Designing a minibinder for an Asp23/Gls24 family protein

The target is an Asp23/Gls24 family envelope stress response protein from Bacillota. The site is a mostly helical surface that mixes hydrophobic side chains with polar and charged ones.

Target sequence: MSEKQILNKISEEIIAMSASRAVLGVPGVNHLSDNLIEKIVGKDSPAKGIKVSKEKDKISIDVFVVVDYGVKIPQLAWDIQTTVKEHVLKIINVKVSAVNIHVQGVSLPKKFRRNDE

Starting binder, 83 residues: MSDDEAEELIEFIKLLLKQLEKAFEKLAENSPEIPAIVREFRKGKRAFEEMEKGKKFDEDELSKIFRALLKIVEELQEELENQ

Structure prediction before any mutation:
């Protein structure tokens, strides 16, 4: 990996980590999915379930999540998009052009698993 | 800025310091512009280490250090593209 590639990866890693923290702070998000397409993650992912793309100075973030049972998914997706854009801009001063939400699954309530005690 | 957000910025500063030190080891004395960039890096590193030693984190200073380190990444990228 060349020095240029290492430096590019640093900024993407920072953006991905900031986005990850923002997503996990949104009520209704259960966890970030580790089931990513190889093209999206490629090698070592800087943040589970987050893909950062840069094209002509525009930054896009793809978020892969498992959500809590019973959430209103369109409302949650909007909350995630808003929170990620605001958090990334506030913390690292990076303007994000798009946040795309991919719901991978729904987590079942804990009471459905009580019998395994 | 909340305490959780300050911790996030501290984590990012530490990541940048580590990765830039690795980059500088590979780039040692390849261009006349690199020594000036290393001097700015050392100023940012020193400011952060002083704050960390005292365990008193000023939000404005953290933001300034972080932005300075990000600018150093951009300056290095520009130098490598010109080489």
């Amino acid at each position: 990996m060349s020095e240029k590639q290492i430096l590019n990866k640093i900024s993407e890693e920072i953006i991905a980590m900031s986005a990850s923290r923002a997503v996990l702070g949104v009520p209704g998000v259960n966890h970030l999915s580790d089931n990513l397409i190889e093209k999206i993650v490629g090698k070592d992912s800087p943040a589970k379930g987050i893909k950062v793309s840069k094209e002509k100075d525009k930054i896009s973030i793809d978020v892969f999540v498992v959500v809590d049972y019973g959430v209103k998914i369109p409302q949650l997706a909007w909350d995630i998009q808003t929170t990620v854009k605001e958090h990334v801009l506030k913390i690292i001063n990076v303007k994000v052009s798009a946040v795309n939400i991919h719901v991978q699954g729904v987590s079942l309530p804990k009471k459905f698993r009580r019998n395994d005690e | 800025m909340s305490d959780d957000e300050a911790e996030e910025l501290i984590e990012f500063i530490k990541l940048l310091l580590k990765q830039l030190e690795k980059a500088f080891e590979k780039l040692a004395e390849n261009s006349p512009e690199i020594p000036a960039i290393v001097r700015e890096f050392r100023k940012g590193k020193r400011a952060f280490e002083e704050m960390e030693k005292g365990k008193k984190f000023d939000e404005d200073e953290l933001s300034k250090i972080f932005r300075a380190l990000l600018k150093i990444v951009e300056e290095l990228q520009e130098e490598l593209e010109n080489q």

All structures here are computed, and every statement about binding rests on a prediction for the interface, not a measurement. Edited positions always belong to the binder, which meets the target mainly through helices 1 and 3. Each design is compared with the current lead, initially the starting binder.

What happens with E to D at position 8 and F to L at position 12? On helix 1, E8 hydrogen-bonds to target S18 and H87, while F12 covers target I14, M17, S18, I91 and I92.

Result: Predicted affinity holds steady, and the lead stays. D8 loses target S18 but forms a salt bridge with R21, and L12 touches only target I14 and M17. The aromatic ring appears dispensable.

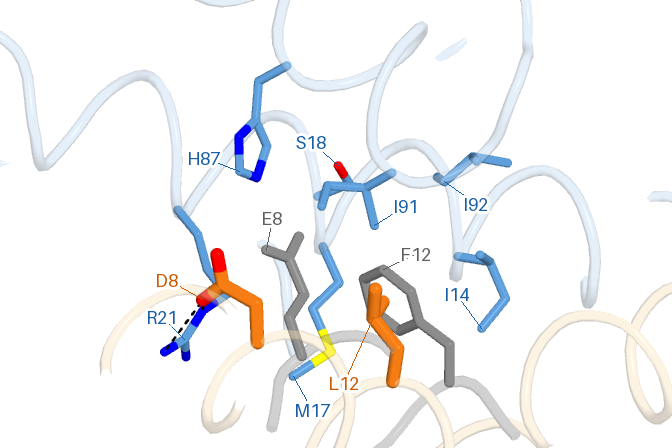
F to L at position 12 and E to D at position 8 (old side chains gray, new orange), with target residues including I14, R21 and H87 in blue. Here and below, any dashes link polar atoms that lie close in one sampled model; a bond that most other predictions lack is treated as absent in the text.

What follows from E to I at position 5 and A to F at position 23, both on helix 1? E5 lies against target K90 and I91, pairing with the lysine's charge; A23 only grazes target L7.

Result: Predicted affinity rises, and both edits are kept. I5 gives up the salt bridge, while F23 rests on target E3 and L7. The ring may fill space that alanine left empty, though neither edit is tested alone.

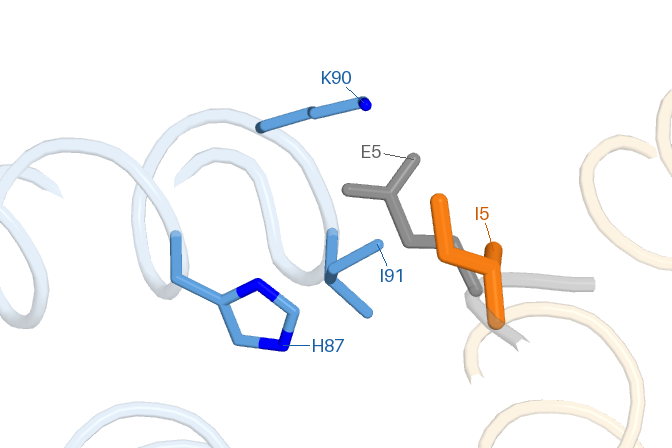
E to I at position 5, beside target H87, K90 and I91.

How does Q to I at position 19 fare with A to Y at position 28? Q19, on helix 1, touches target I10; A28, in a loop, brushes target E3.

Result: Computed binding goes down, so the edits are dropped. I19 still touches target I10, and Y28 finds no lasting partner. These contacts do not explain the loss.

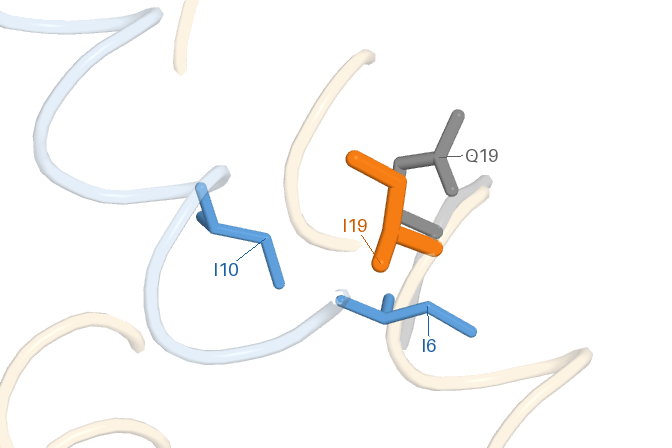
Q to I at position 19, near target I6 and I10.

What about L to Y at position 15 with Q to A at position 19? On helix 1, L15 sits against target E13 and I14, and Q19 against target I10.

Result: Predicted affinity increases greatly, making this the current lead. Y15 extends its contacts to target M17, and A19 retains target I10. The broader ring plausibly covers more surface, with alanine leaving room one turn away, but the gain belongs to the pair.

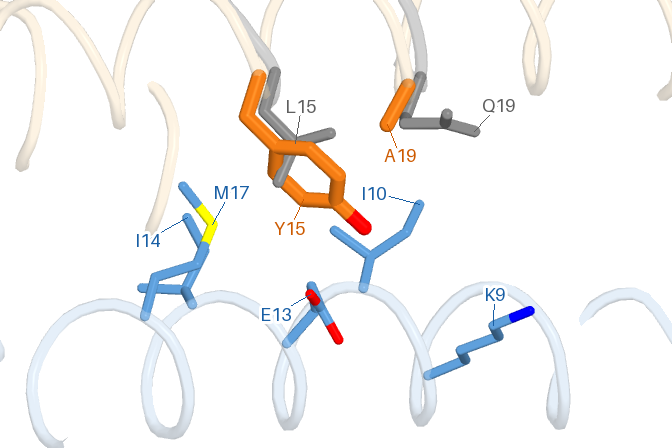
L to Y at position 15 and Q to A at position 19, with target I10, E13, I14 and M17.

What comes of L to M at position 27 and L to E at position 76? Loop residue L27 touches target E3; L76, on helix 3, touches target L7.

Result: Computed binding is about the same, and neither edit is kept. M27 hardly reaches target E3, while E76 still meets target L7, perhaps through the nonpolar part of its side chain.

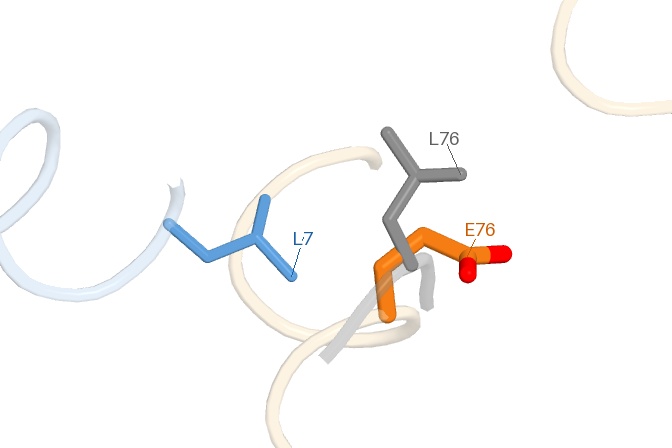
L to E at position 76, beside target L7.

How does the binder respond to L to N at position 27 and L to E at position 80? L27 contacts target E3; L80, on helix 3, contacts target E3, K4 and L7.

Result: The pair is expected to reduce affinity and is discarded. Both new residues touch target E3, but E80 loses target K4 and L7. Lost packing and repulsion between the two glutamates are likely causes.

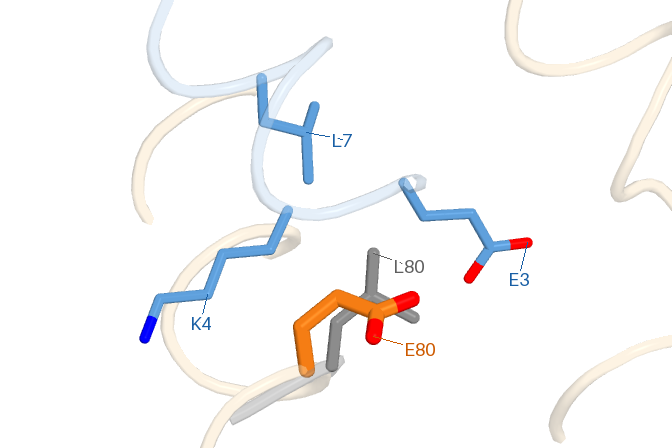
L to E at position 80, with target E3, K4 and L7.

What is the effect of F to I at position 12 and Q to K at position 77? F12 spans the target patch around I14 and I91; Q77, on helix 3, touches target L7 and hydrogen-bonds to N8.

Result: Computed binding goes up, and this design takes the lead. I12 touches only target I14. K77 keeps its predecessor's partners and adds a hydrogen bond to target S11, despite nearing the like charge of target K54. Binder E81 also gains a salt bridge with target K4. These polar contacts may help, although the edits are not separated.

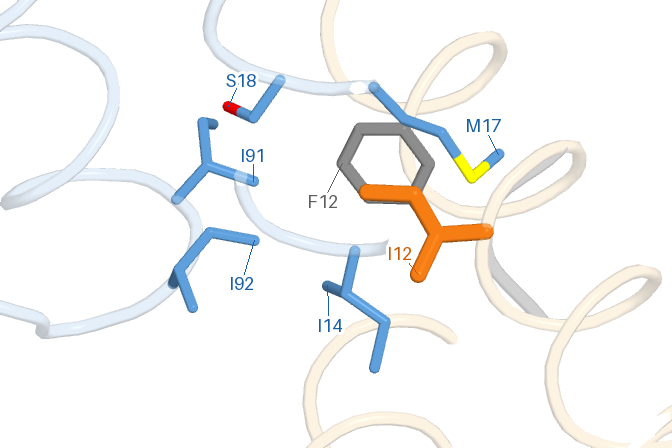
F to I at position 12, among target I14, M17, S18, I91 and I92.

What happens with I to T at position 5 and L to V at position 80? In the current lead, I5 touches target I91 and L80 touches target E3.

Result: Predicted affinity barely moves, and the lead stands. T5 nearly loses target I91, while V80 reaches target E3, K4 and L7. The effects may be small or may cancel.

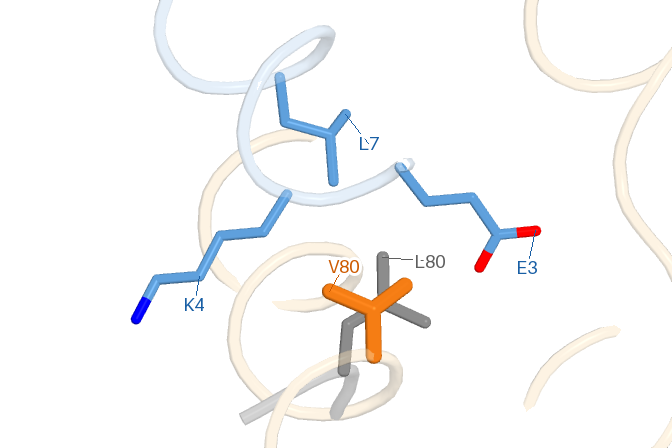
L to V at position 80, with target E3, K4 and L7.

How does L to T at position 27 fare with E to D at position 81? L27 rests on target E3; E81, on helix 3, touches target K4 and pairs with its charge.

Result: Affinity is expected to stay level, so neither edit is adopted. T27 only skims target E3. D81 preserves the salt bridge, suggesting that either acid serves.

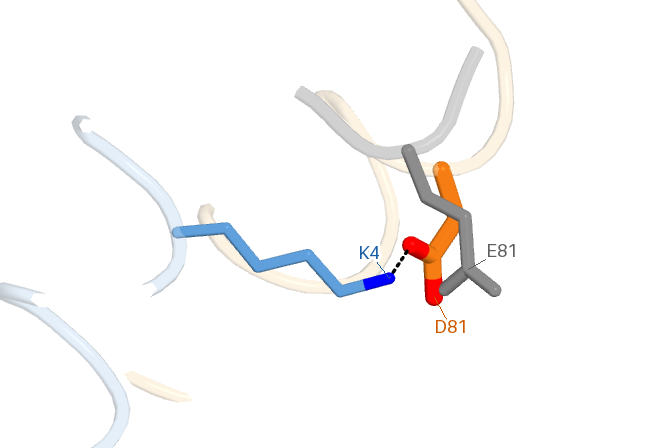
E to D at position 81, beside target K4.

What about L to M at position 16 and L to I at position 27? L16, on helix 1, meets target I14, and L27 meets target E3.

Result: Computed binding is essentially unchanged, and the lead remains. Both contacts survive, as seems reasonable for exchanges between similar hydrophobic residues.

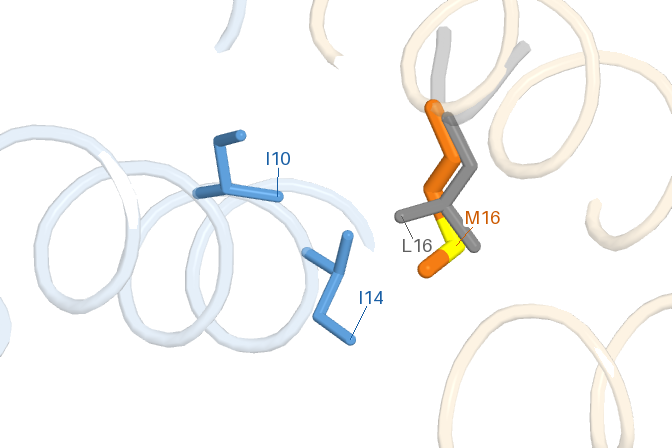
L to M at position 16, near target I10 and I14.

What follows from E to D at both positions 8 and 11? E8 hydrogen-bonds to target S18 and H87 and touches R21 and I91. E11, a turn along helix 1, touches target M17 and forms a salt bridge with R21.

Result: Predicted affinity falls, so the glutamates stay. Both aspartates pair with target R21, but D8 loses target S18 and I91, and D11 loses target M17. Shorter reach is a likely cause. Since D8 was tolerated in an earlier pairing, position 11 or the combination may matter more.

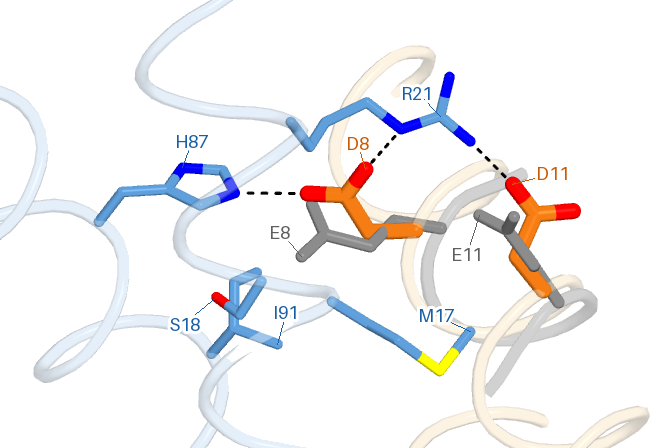
E to D at positions 8 and 11, with target M17, S18, R21 and H87.

What comes of I to V at position 12 and R to H at position 67? I12 touches target I14; R67, on helix 3, hydrogen-bonds to the target backbone at I91 and I92.

Result: The lead is retained, with predicted affinity about equal. V12 touches target I14 and M17, and H67 keeps the bond to target I91. The second backbone bond seems unnecessary here.

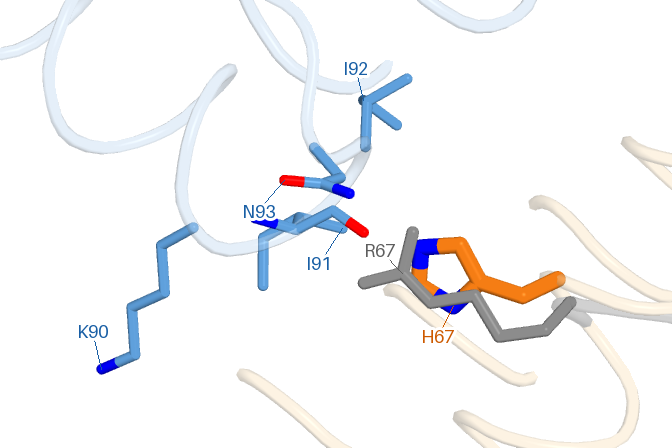
R to H at position 67, near target K90, I91, I92 and N93.

And R to Q at position 67 with L to V at position 80? R67 bonds to that same stretch of backbone, and L80 touches target E3.

Result: Computed binding holds level, and the edits are set aside. Q67 loses both bonds, while V80 again adds target K4 and L7. Either the bonds contribute little or the added packing compensates.

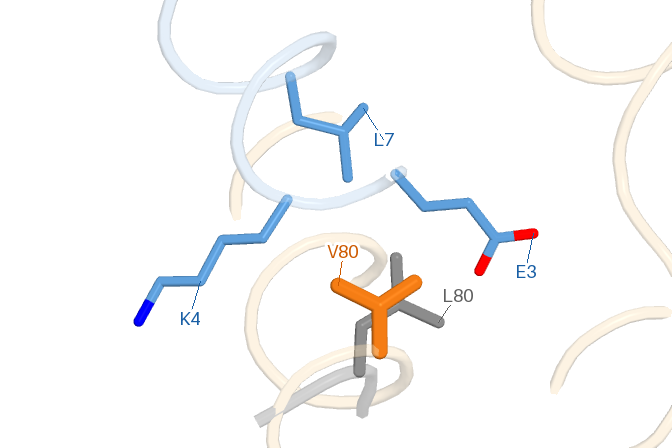
L to V at position 80, beside target E3, K4 and L7.

What is the effect of A to M at position 19 and L to R at position 27? A19 lies against target I10, and L27 against target E3.

Result: Predicted affinity stays much the same, leaving the lead in place. M19 keeps target I10, and R27 forms a salt bridge with target E3. Binder F23 loses target I6, which might offset any benefit.

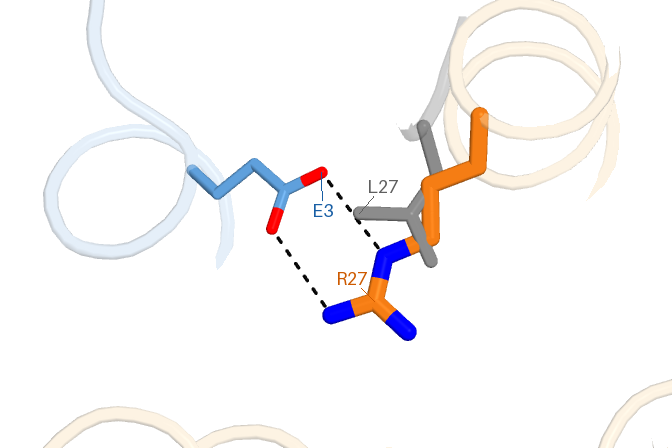
L to R at position 27, beside target E3.

How does E to F at position 11 fare with L to E at position 80? E11 engages target M17 and R21, and L80 touches target E3.

Result: Predicted affinity decreases, and the design is dropped. F11 loses the salt bridge and scarcely reaches target M17, while E80 again brings negative charge near target E3. Either edit could be responsible.

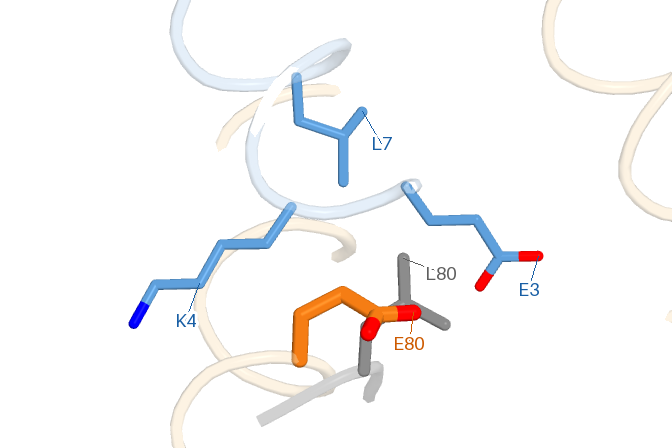
L to E at position 80, near target E3, K4 and L7.

What happens with E to Q at position 8 and I to L at position 12? E8 hydrogen-bonds to target S18 and H87, and I12 touches target I14.

Result: Computed binding shows no clear change, and the lead stays. Q8 bonds to target H87 and the backbone of M17; L12 touches target I14 and M17. Hydrogen bonding may matter more than charge at position 8.

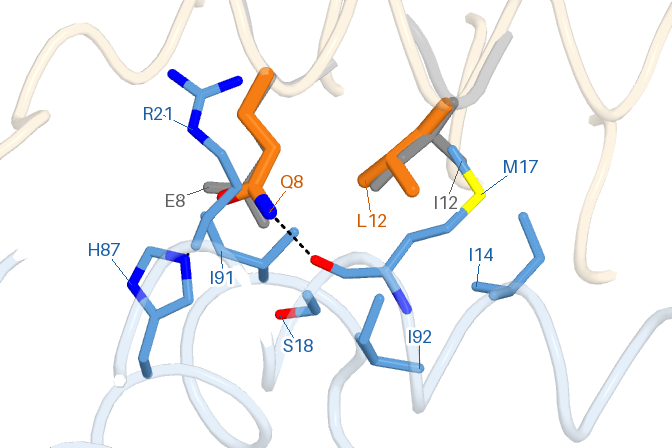
E to Q at position 8 and I to L at position 12, with target I14, M17, R21 and H87.

The best design carries the new residues I5, I12, Y15, A19, F23 and K77, and its predicted affinity is far above that of the starting binder.

Final sequence: MSDDIAEELIEIIKYLLKALEKFFEKLAENSPEIPAIVREFRKGKRAFEEMEKGKKFDEDELSKIFRALLKIVEELKEELENQ

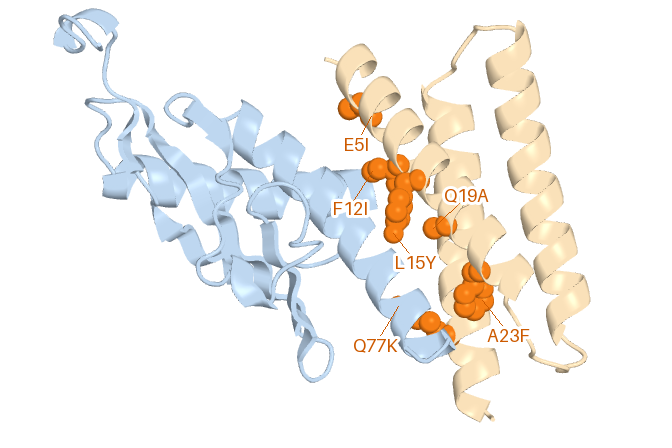
The final complex, with the target pale blue, the binder pale orange and side chains that differ from the start as orange spheres.

The predictions favor hydrophobic cover along target L7, I10, I14 and M17. On binder helix 1, that means aromatic rings at positions 15 and 23, which arrived with alanine at 19 and isoleucine at 5, respectively. Medium-sized hydrophobic residues suffice at 12 and 16. They also favor a hydrogen-bonding side chain at position 8 for target H87, and glutamate at 11 to reach both target M17 and R21.

On helix 3, the favored arrangement has F66 against target I14 and I92, lysine at 77 for target N8 and S11, leucine or valine at 80, and an acid at 81 facing target K4. Binder positions 27 and 67 accept several kinds of side chain. Though all the evidence comes from paired edits, the predictions argue against combining I19 with Y28, shortening both glutamates at 8 and 11, or placing glutamate at 80 beside target E3.